# Mutations at the interface between a nanobody and DinB

The target was the damage-inducible protein DinB from Bacillales, possibly a single domain of it.

Target sequence: MRDLFTYNWQVRDEWFNWCAEQPLEELTRQRDGGVGSILQTLLHIIDVEVSWIRAVMGKPDVPINSSEYYTLKEIRTLSQQLRPEIISYFDDDFFMEEKKKVYASWLDESFDKKDVIAHAIVHEVHHIGQLSVWARQLNQLPVSANYIGRNL

Starting nanobody: QVQLQESGGGLVQAGGSLRLSCAASGQTSDIVSMGWFRQAPGKEREFVALITLRVGVTYYADSVQGRFTISRDNAETTVYLQMNSLKPEDTAVYYCAARPRRSIDGPRRPTYWGQGTQVTVSS

Backbone model:
């Protein structure tokens, strides 16, 4: 499961590079089928990942001032700043005890740890698929989603 | 919309105690947790404590663990922060926060903030 987080981060970084070549108005345009814009979708991916990983560790979700505006640079910086925290939680016990309950304070509910970890992984993959559709609608080549052939 | 009103701040000597209150009003049925953040001059706002409203699970920042206690009224419109063994480094503006429920796959919804109440701990 650790390698799936590495895969997601490699693909996410390639999408950040892709975004750097696009006009700002295309990155902020509200679109059908996702979480608003390309930038909002990337921020949402990061927010969901860190919130669930923190929940596994018995911590509240990351506090958000939703009135803050996030540029591509700010979102990219946020992603890089949160990865050391997430990696610091990855030990042998983190991926074990699959039936342990994880409490999500923002939902006031508990879930199996296995399902939480899987959700954090596949949630990003789902939203990356939406970016791929939007890239093709812009007549651009999407970032490759291949897992096979990556050096993980 | 939800409005939050803090009270209970003030000046206290080191080692002393204060109790903060935050009353929520408006459309509170969608709020799942309430808590406290603080901001010292020239510093970023930092997490202090949080309590979930249905189950009552509590969270604390490491710097206040064992000294501060968050609680709620059974009517669930008010939360309290009991601050004991206060230190000069606890001096800050304390903000009440209320967080709406977010769906598993939904975007984060805006946090509601109070106006803040000043806590000053003198040496």
């Amino acid at each position: 499961m650790r390698d799936l987080f590495t895969y997601n981060w490699q693909v996410r970084d390639e999408w950040f590079n892709w975004c750097a070549e696009q006009p700002l108005e295309e990155l902020t345009r509200q679109r059908d089928g996702g979480v608003g814009s390309i930038l909002q979708t990337l921020l949402h991916i990061i927010d969901v990942e860190v919130s669930w990983i923190r929940a596994v560790m018995g911590k509240p979700d990351v506090p958000i001032n939703s009135s803050e505006y996030y540029t591509l640079k700010e979102i990219r910086t946020l992603s890089q700043q949160l990865r050391p925290e997430i990696i610091s939680y990855f030990d042998d016990d983190f991926f074990m005890e699959e039936k342990k309950k994880v409490y999500a304070s923002w939902l006031d509910e508990s879930f199996d740890k296995k399902d939480v970890i899987a959700h954090a992984i596949v949630h990003e993959v789902h939203h990356i698929g939406q970016l791929s559709v939007w890239a093709r609608q812009l007549n651009q080549l999407p970032v490759s989603a291949n897992y096979i052939g990556r050096n993980l | 919309q939800v409005q939050l009103q803090e009270s209970g701040g003030g000046l206290v000597q080191a080692g002393g105690s204060l109790r903060l209150s935050c009353a929520a009003s408006g459309q509170t049925s969608d709020i799942v947790s309430m808590g406290w953040f603080r901001q010292a001059p020239g510093k970023e706002r930092e997490f202090v404590a949080l309590i979930t409203l249905r189950v009552g699970v509590t969270y604390y920042a490491d710097s206040v663990q064992g000294r501060f206690t968050i609680s709620r009224d059974n009517a669930e419109t008010t939360v309290y922060l009991q601050m004991n063994s206060l230190k000069p480094e606890d001096t800050a503006v304390y903000y009440c926060a209320a967080r709406p429920r977010r769906s598993i796959d939904g975007p984060r919804r805006p946090t509601y903030w109070g106006q803040g109440t000043q806590v000053t701990v003198s040496s």

The site on DinB comprised a loop running from Gly58 to Ser66, nearby helical residues including Asp47 and Ser51, and a segment from Tyr103 to Asp108. It thus mixed acidic side chains with aromatic and aliphatic surface. The nanobody met it with its complementarity-determining regions (CDRs) and part of its framework. Numbering is sequential along each chain and follows no antibody scheme.

All structures and outcomes were computed, not measured, and real binding may differ. Each variant was made from, and compared with, the working design, meaning the best sequence up to that point.

## 1. Tyr59Arg and Arg102Tyr

Tyr59Arg in CDR2 and Arg102Tyr in CDR3 were together predicted to destabilize the complex. Binder Tyr59 had rested against target Gly58, Lys59, Pro60 and Ser105, while Arg102 had formed a salt bridge with target Asp47 and lain against Trp106. The variant could not be placed reliably, so its contacts were unknown, although tyrosine cannot replace a positive charge. The starting design was kept.

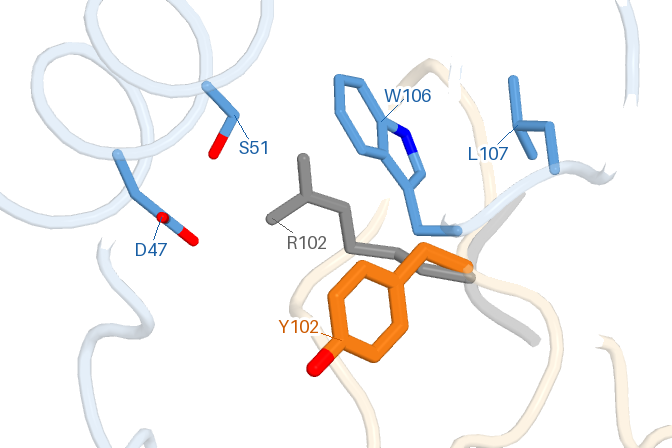
Arg102Tyr, with the old side chain in gray, the new one in orange, and target Asp47, Ser51 and Trp106 in blue. Here and below, any dashes link polar atoms that lie close in one sampled model; some don't hold up in repeat predictions, and the text doesn't count them.

## 2. Leu53Trp, Val55Gly and Arg108Tyr

The combination of Leu53Trp, Val55Gly and Arg108Tyr was disfavored by the calculation. In CDR2, Leu53 and Val55 had made little contact, whereas CDR3 Arg108 had paired with target Asp47 and Asp61 and hydrogen-bonded to Ser51 and the Val62 backbone. Losing that network was a plausible cost, but no dependable pose emerged to confirm it.

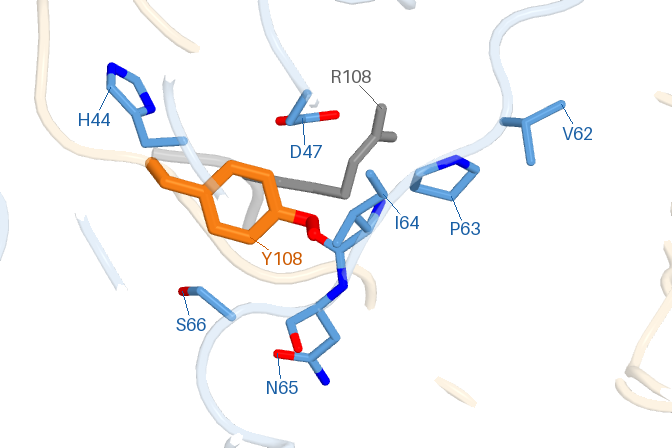
Arg108Tyr among target Asp47, Val62, Pro63 and Ile64.

## 3. Leu53Lys, Tyr59Arg and Arg101Ile

With Leu53Lys, Tyr59Arg and Arg101Ile, the modelled interface deteriorated sharply and the binder's position became uncertain. CDR3 Arg101 had formed a hydrogen bond to the backbone of target Leu107 and a salt bridge with Glu109, neither of which an isoleucine side chain can make. The binder also lost its Tyr59 ring, so the cause was not isolated.

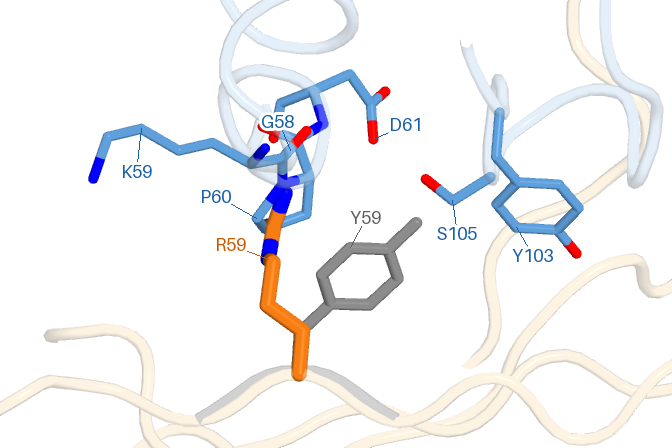
Tyr59Arg laid onto the earlier pose, near target Gly58, Lys59, Pro60 and Ser105.

## 4. Arg99Ala and Arg101Asn

The CDR3 mutations Arg99Ala and Arg101Asn were expected to hurt. These arginines had formed salt bridges with target Asp61 and Glu109, respectively. The short, neutral replacements may have offered too little in return, though the model gave no trustworthy arrangement to inspect.

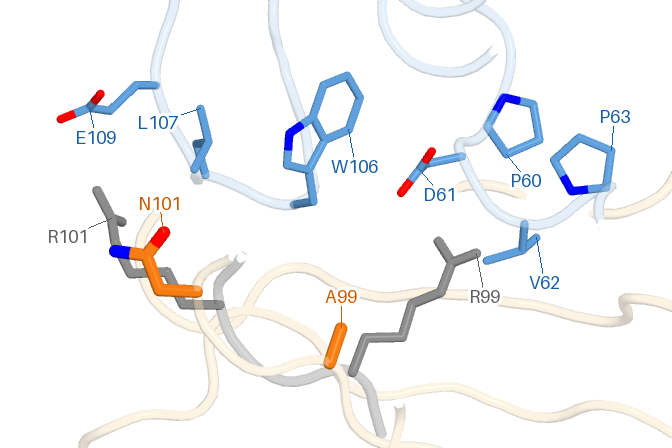
Arg99Ala and Arg101Asn beside target Asp61, Leu107 and Glu109.

## 5. Tyr59Arg and Arg101Phe

Pairing Tyr59Arg with Arg101Phe was predicted to destabilize the complex, and the new contacts could not be resolved. Phenylalanine lacked the polar group that binder Arg101 had offered target Leu107 and Glu109. However, the recurrence of Tyr59Arg among disfavored variants suggested that a flexible, charged chain was a poor substitute for a flat ring against target Pro60.

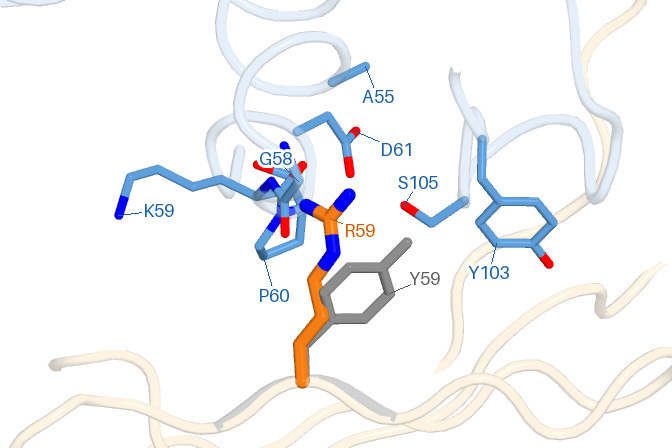
Tyr59Arg superimposed on the earlier pose, with target Lys59, Pro60, Asp61 and Ser105.

## 6. Thr52Leu, Tyr59Leu and Arg101Val

Thr52Leu, Tyr59Leu and Arg101Val were strongly disfavored as a set. CDR2 Thr52 had hydrogen-bonded to target Tyr103 and sat against Ser105; leucine is larger and has no hydroxyl. The binder's Tyr59 ring and Arg101 charge were removed too, and without a credible pose the effects could not be separated.

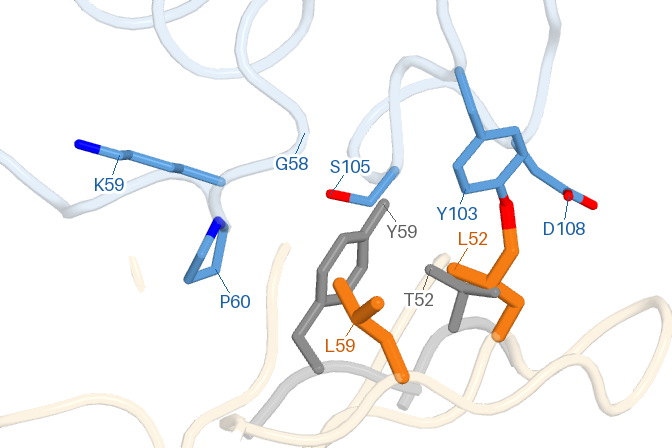
Thr52Leu and Tyr59Leu facing target Pro60, Tyr103 and Ser105.

## 7. Val32Ala, Arg99Met and Pro110Gln

With Val32Ala in CDR1 and Arg99Met and Pro110Gln in CDR3, the modelled interface improved greatly. Binder Met99 gave up the salt bridge to target Asp61 and instead lay against Val62 and Pro63, nonpolar partners suited to methionine. Ala32 retained the contact with target Trp106, and Gln110, like the proline, only grazed target Ser66.

Elsewhere, binder Arg102 switched from target Asp47 to Asp61, Ile104 gained a backbone hydrogen bond to target Trp52, and Arg54 lost its salt bridge to target Asp108. The methionine packing was a plausible contributor, but no mutation was tested alone. This variant became the working design.

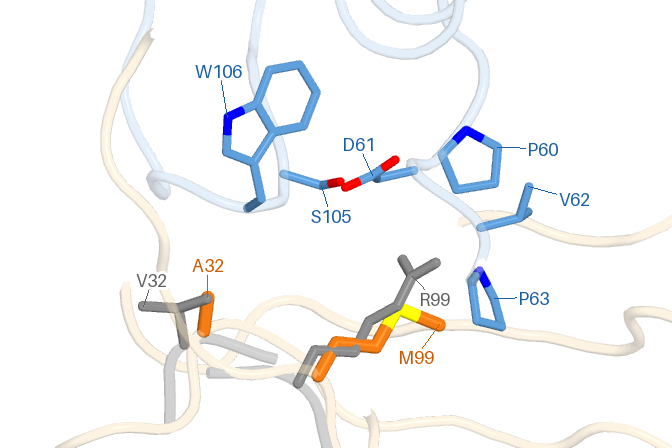
Arg99Met and Val32Ala with target Asp61, Val62, Pro63 and Trp106.

## 8. Leu53Glu and Val55Ala

Leu53Glu and Val55Ala left the predicted stability essentially unchanged. Binder residue 53 still only brushed target Asp108. Ala55 lost valine's packing against that aspartate but kept the backbone hydrogen bond to it and the contact with target Tyr103. These CDR2 side chains appeared to matter little, and the mutations were not carried forward.

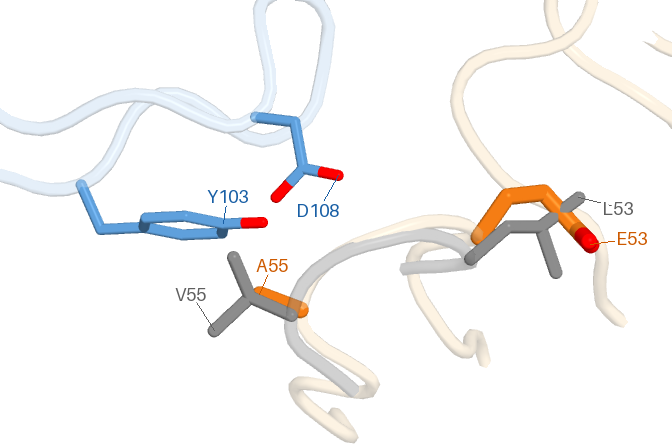
Leu53Glu and Val55Ala next to target Tyr103 and Asp108.

## 9. Arg54His, Tyr59Lys and Arg108Leu

Together, Arg54His, Tyr59Lys and Arg108Leu were expected to hurt severely. In the binder, Arg54 had hydrogen-bonded with target Asp108, Tyr59 had covered target Pro60, and Arg108 had bridged target Asp47 and Asp61. Disturbing these separate patches at once may explain why the model found no convincing placement.

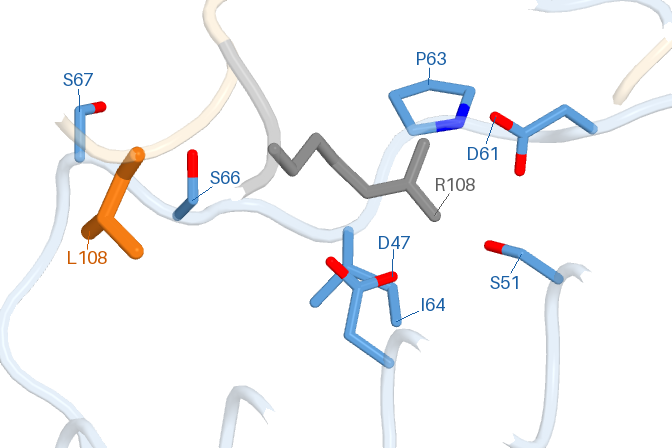
Arg108Leu overlaid on the earlier pose, near target Asp47, Ser51 and Asp61.

## 10. Gly106Asp and Arg108Trp

The CDR3 pair Gly106Asp and Arg108Trp was neither favored nor disfavored, and was not retained. Binder Asp106 made no lasting contact, while Trp108 exchanged the arginine's polar network for packing against target Val35, Gln40 and Ser66. Other contacts shifted: binder Ile104 reached target Leu107 and Arg54 regained its salt bridge, but Thr52 lost its hydrogen bond. The gains apparently offset the losses, so binder Arg108 was replaceable in this setting.

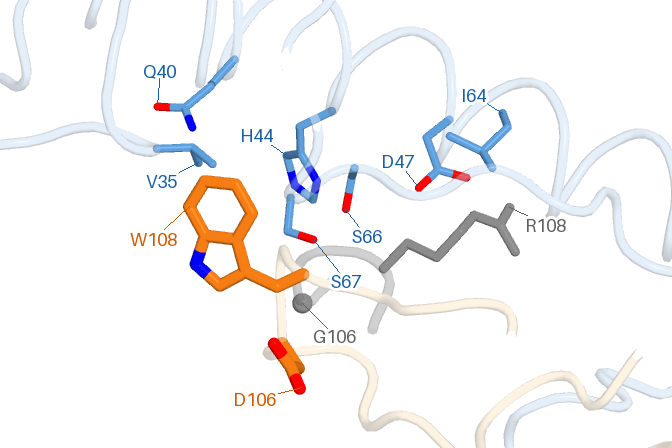
Gly106Asp and Arg108Trp with target Val35, Gln40, Asp47 and Ser66.

## 11. Ile104Leu and Pro107Arg

Ile104Leu and Pro107Arg, both in CDR3, were predicted to stabilize the complex. Their own contacts did not explain this: Leu104 lost isoleucine's contact with target Trp52 and only skimmed Phe111 and His119, while Arg107 met target Val35 as proline had.

The gains lay elsewhere. Binder Arg102 added a salt bridge to target Asp47, Thr111 reached target Pro63 in place of binder Trp113, and Arg54 traded a backbone hydrogen bond for a salt bridge with target Asp108. Removing the proline may have let the loop settle differently. Both mutations entered the working design.

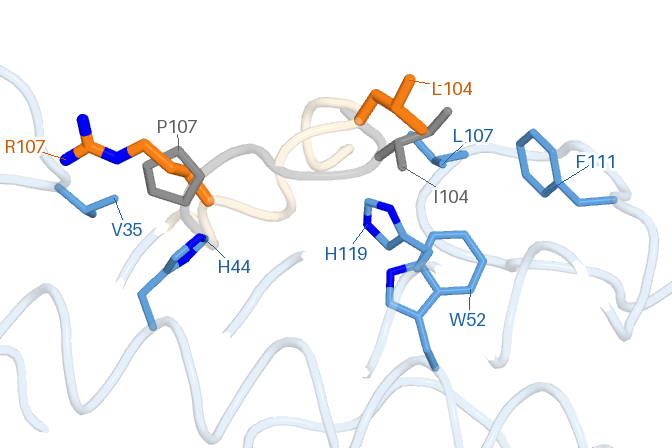
Ile104Leu and Pro107Arg among target Val35, Trp52, Phe111 and His119.

## 12. Tyr59Leu and Arg102Met

After Tyr59Leu and Arg102Met, the modelled interface deteriorated greatly, leaving no well-defined pose. Binder Arg102 had by now engaged target Asp47, Asp61 and Ser51 while lying along Trp106. Methionine could mimic its nonpolar stem but not its charged tip, and leucine at binder position 59 removed the ring from target Gly58, Lys59 and Pro60.

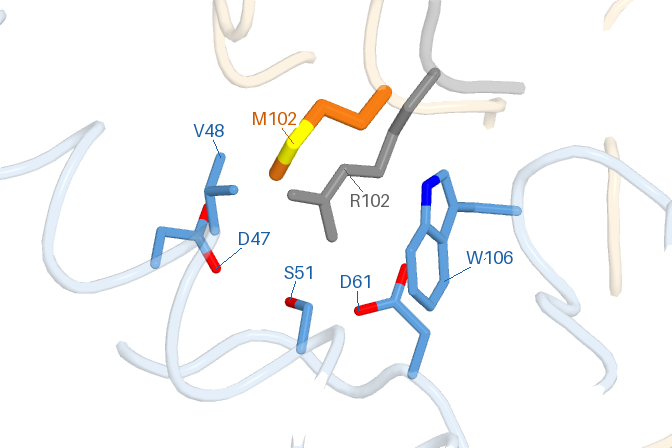
Arg102Met laid onto the earlier pose, with target Asp47, Ser51, Asp61 and Trp106.

## 13. Arg107Ser and Arg108Val

Arg107Ser with Arg108Val was disfavored by the calculation. Binder Ser107 no longer reached target Val35, and Val108 lost the bonds to target Asp47, Asp61 and Ser51. Unlike tryptophan earlier, valine found no alternative surface. New salt bridges, from binder Arg101 to target Asp108 and from binder Arg109 to target Asp61, seemed insufficient to compensate.

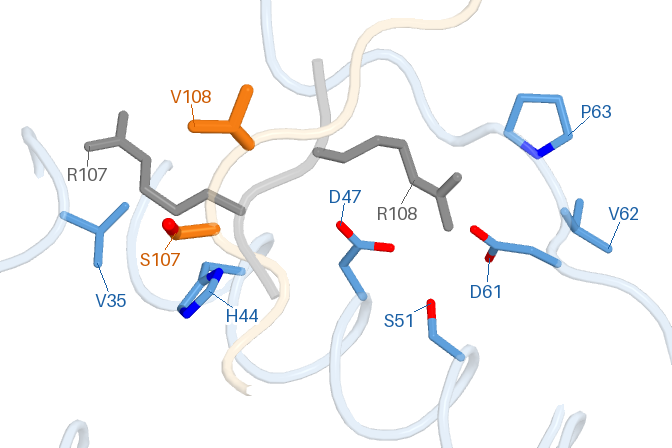
Arg107Ser and Arg108Val near target Val35, Asp47, Ser51 and Asp61.

## 14. Tyr59Asn and Ser103Leu

Tyr59Asn and Ser103Leu were predicted to destabilize the complex substantially. The smaller Asn59 kept contact with target Pro60 but lost Gly58 and Lys59. In CDR3, Ser103 had been only marginally near target Trp106 and Leu107, and leucine made no consistent contact. Reduced coverage of the target loop was the likelier cause, although an effect on CDR3 shape could not be excluded.

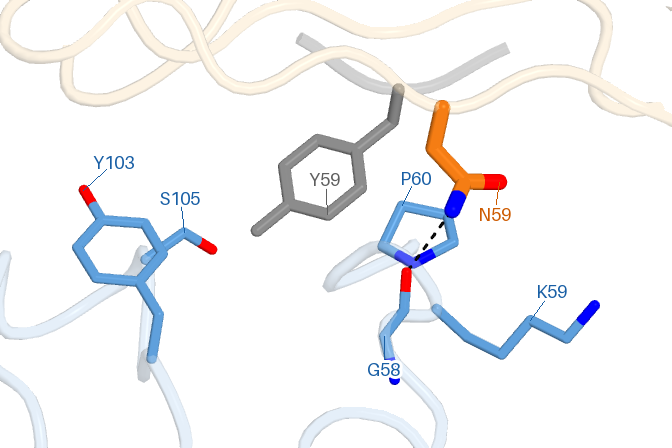
Tyr59Asn beside target Gly58, Lys59 and Pro60.

## 15. Leu50Ile and Arg54His

In CDR2, Leu50Ile and Arg54His were expected to hurt. Ile50 fitted against target Pro60 and Val62 more closely than leucine had, but His54 lost the arginine's salt bridge and hydrogen bond to target Asp108. Binder Arg108 also lost its hydrogen bond to target Ser51. Histidine is shorter and mostly uncharged, and the polar losses probably outweighed the added packing.

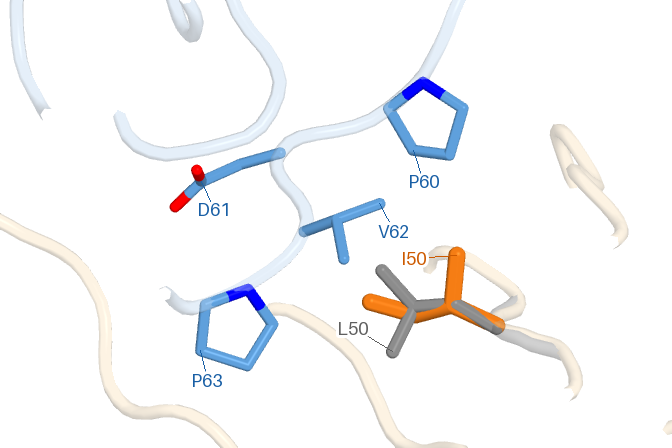
Leu50Ile, with the old binder laid onto the new pose, near target Pro60 and Val62.

## 16. Thr52Leu, Tyr59Val and Thr111Glu

The variant carrying Thr52Leu, Tyr59Val and Thr111Glu was heavily disfavored, and its placement was unreliable. It removed the binder's hydroxyl at target Tyr103 and its ring at target Pro60, as variant 6 had. It also put a charge where CDR3 Thr111 had touched the nonpolar target Pro63, possibly a further cost.

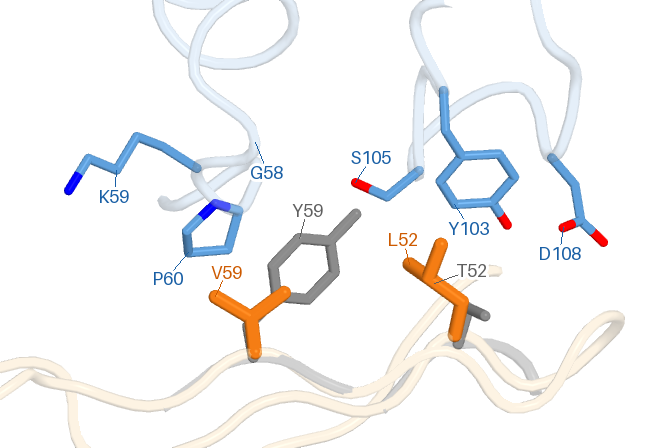
Thr52Leu and Tyr59Val superimposed on the earlier pose, with target Pro60, Tyr103 and Ser105.

## 17. Val55Gly and Arg101Tyr

With Val55Gly and Arg101Tyr, the modelled interface improved. Binder Arg101, no longer paired with target Glu109, had offered only a hydrogen bond to the Leu107 backbone; Tyr101 packed against that leucine instead. Gly55 remained peripheral, and binder Arg54 lost its packing against target Asp108.

An aromatic ring plausibly suited the leucine, in which case the outcome with phenylalanine in variant 5 may have reflected the accompanying Tyr59Arg. A contribution from glycine was also possible. Both mutations joined the working design.

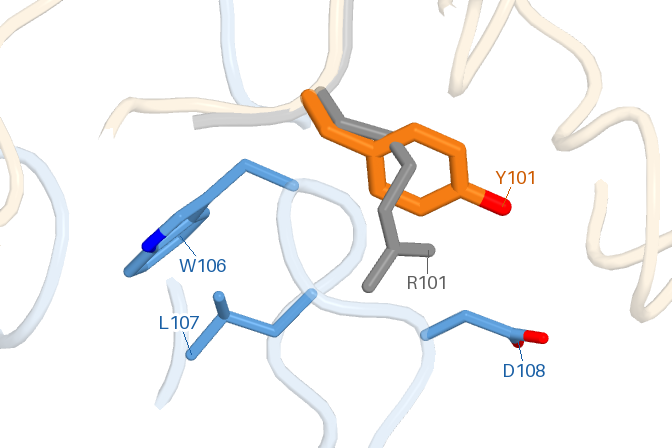
Arg101Tyr alongside target Trp106, Leu107 and Asp108.

## 18. Gly55Arg, Tyr101Arg and Arg107Glu

Gly55Arg, Tyr101Arg and Arg107Glu were jointly predicted to destabilize the complex. Binder Arg55 gained a salt bridge to target Asp108 and contact with Tyr103, and Arg101 recovered its hydrogen bond to the backbone of target Leu107, but Glu107 lost contact with target Val35. These contacts alone did not explain the result. Losing the tyrosine ring or bringing a negative charge toward an acidic site may have contributed.

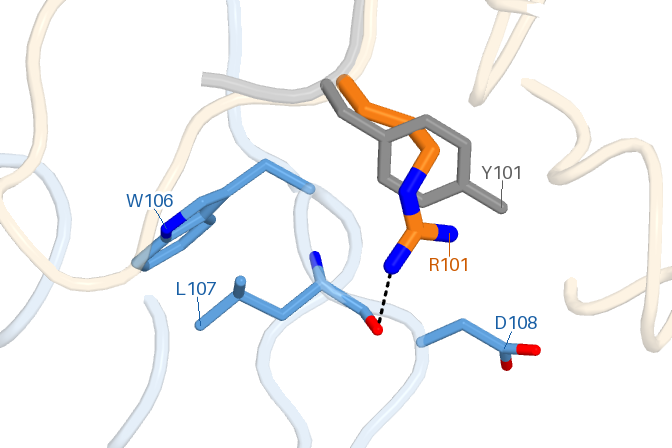
Tyr101Arg with target Trp106, Leu107 and Asp108.

## The final design and the preferences of the site

The best design was variant 17, which the calculation strongly favored over the start and modelled with a confident interface. It carried Val32Ala, Val55Gly, Arg99Met, Arg101Tyr, Ile104Leu, Pro107Arg and Pro110Gln.

Final sequence: QVQLQESGGGLVQAGGSLRLSCAASGQTSDIASMGWFRQAPGKEREFVALITLRGGVTYYADSVQGRFTISRDNAETTVYLQMNSLKPEDTAVYYCAAMPYRSLDGRRRQTYWGQGTQVTVSS

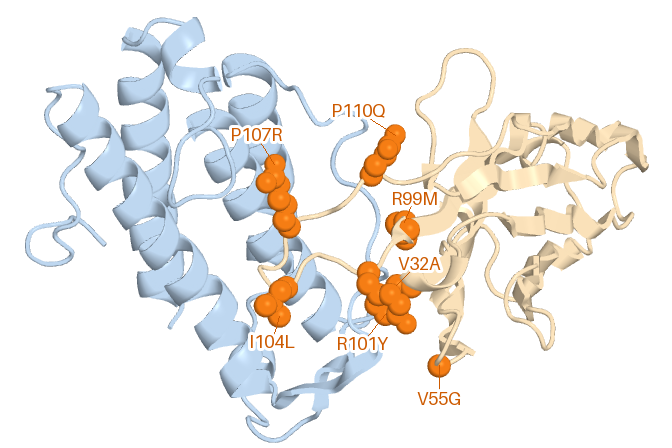
The final complex, with the target in pale blue, the binder in pale orange and side chains that differ from the start as orange spheres.

The predictions favored positive charge where the target was acidic. Binder Arg102 and Arg108 each engaged target Asp47, Asp61 and Ser51, with Arg102 also lying against Trp106. Tryptophan was tolerated at binder position 108, where it found other packing, but variants with tyrosine, leucine or valine there were disfavored.

Around this charged center, the predictions favored aromatic and nonpolar side chains. Binder Tyr59, Met99 and the framework residues Phe37 and Phe47 covered the target loop around Pro60, Val62 and Pro63, while Tyr101 met target Leu107 and the small Thr52 fitted against target Tyr103 and Ser105. Arginine was therefore not preferred everywhere, as the designs carried forward exchanged it for packing residues at binder positions 99 and 101.

The clearest change to avoid was replacement of binder Tyr59, since every variant lacking it was disfavored. Variants that removed Arg102, enlarged Thr52 to leucine or shortened Arg54 to histidine also fared poorly. Because mutations always came in groups, each of these preferences remained an inference from the predictions.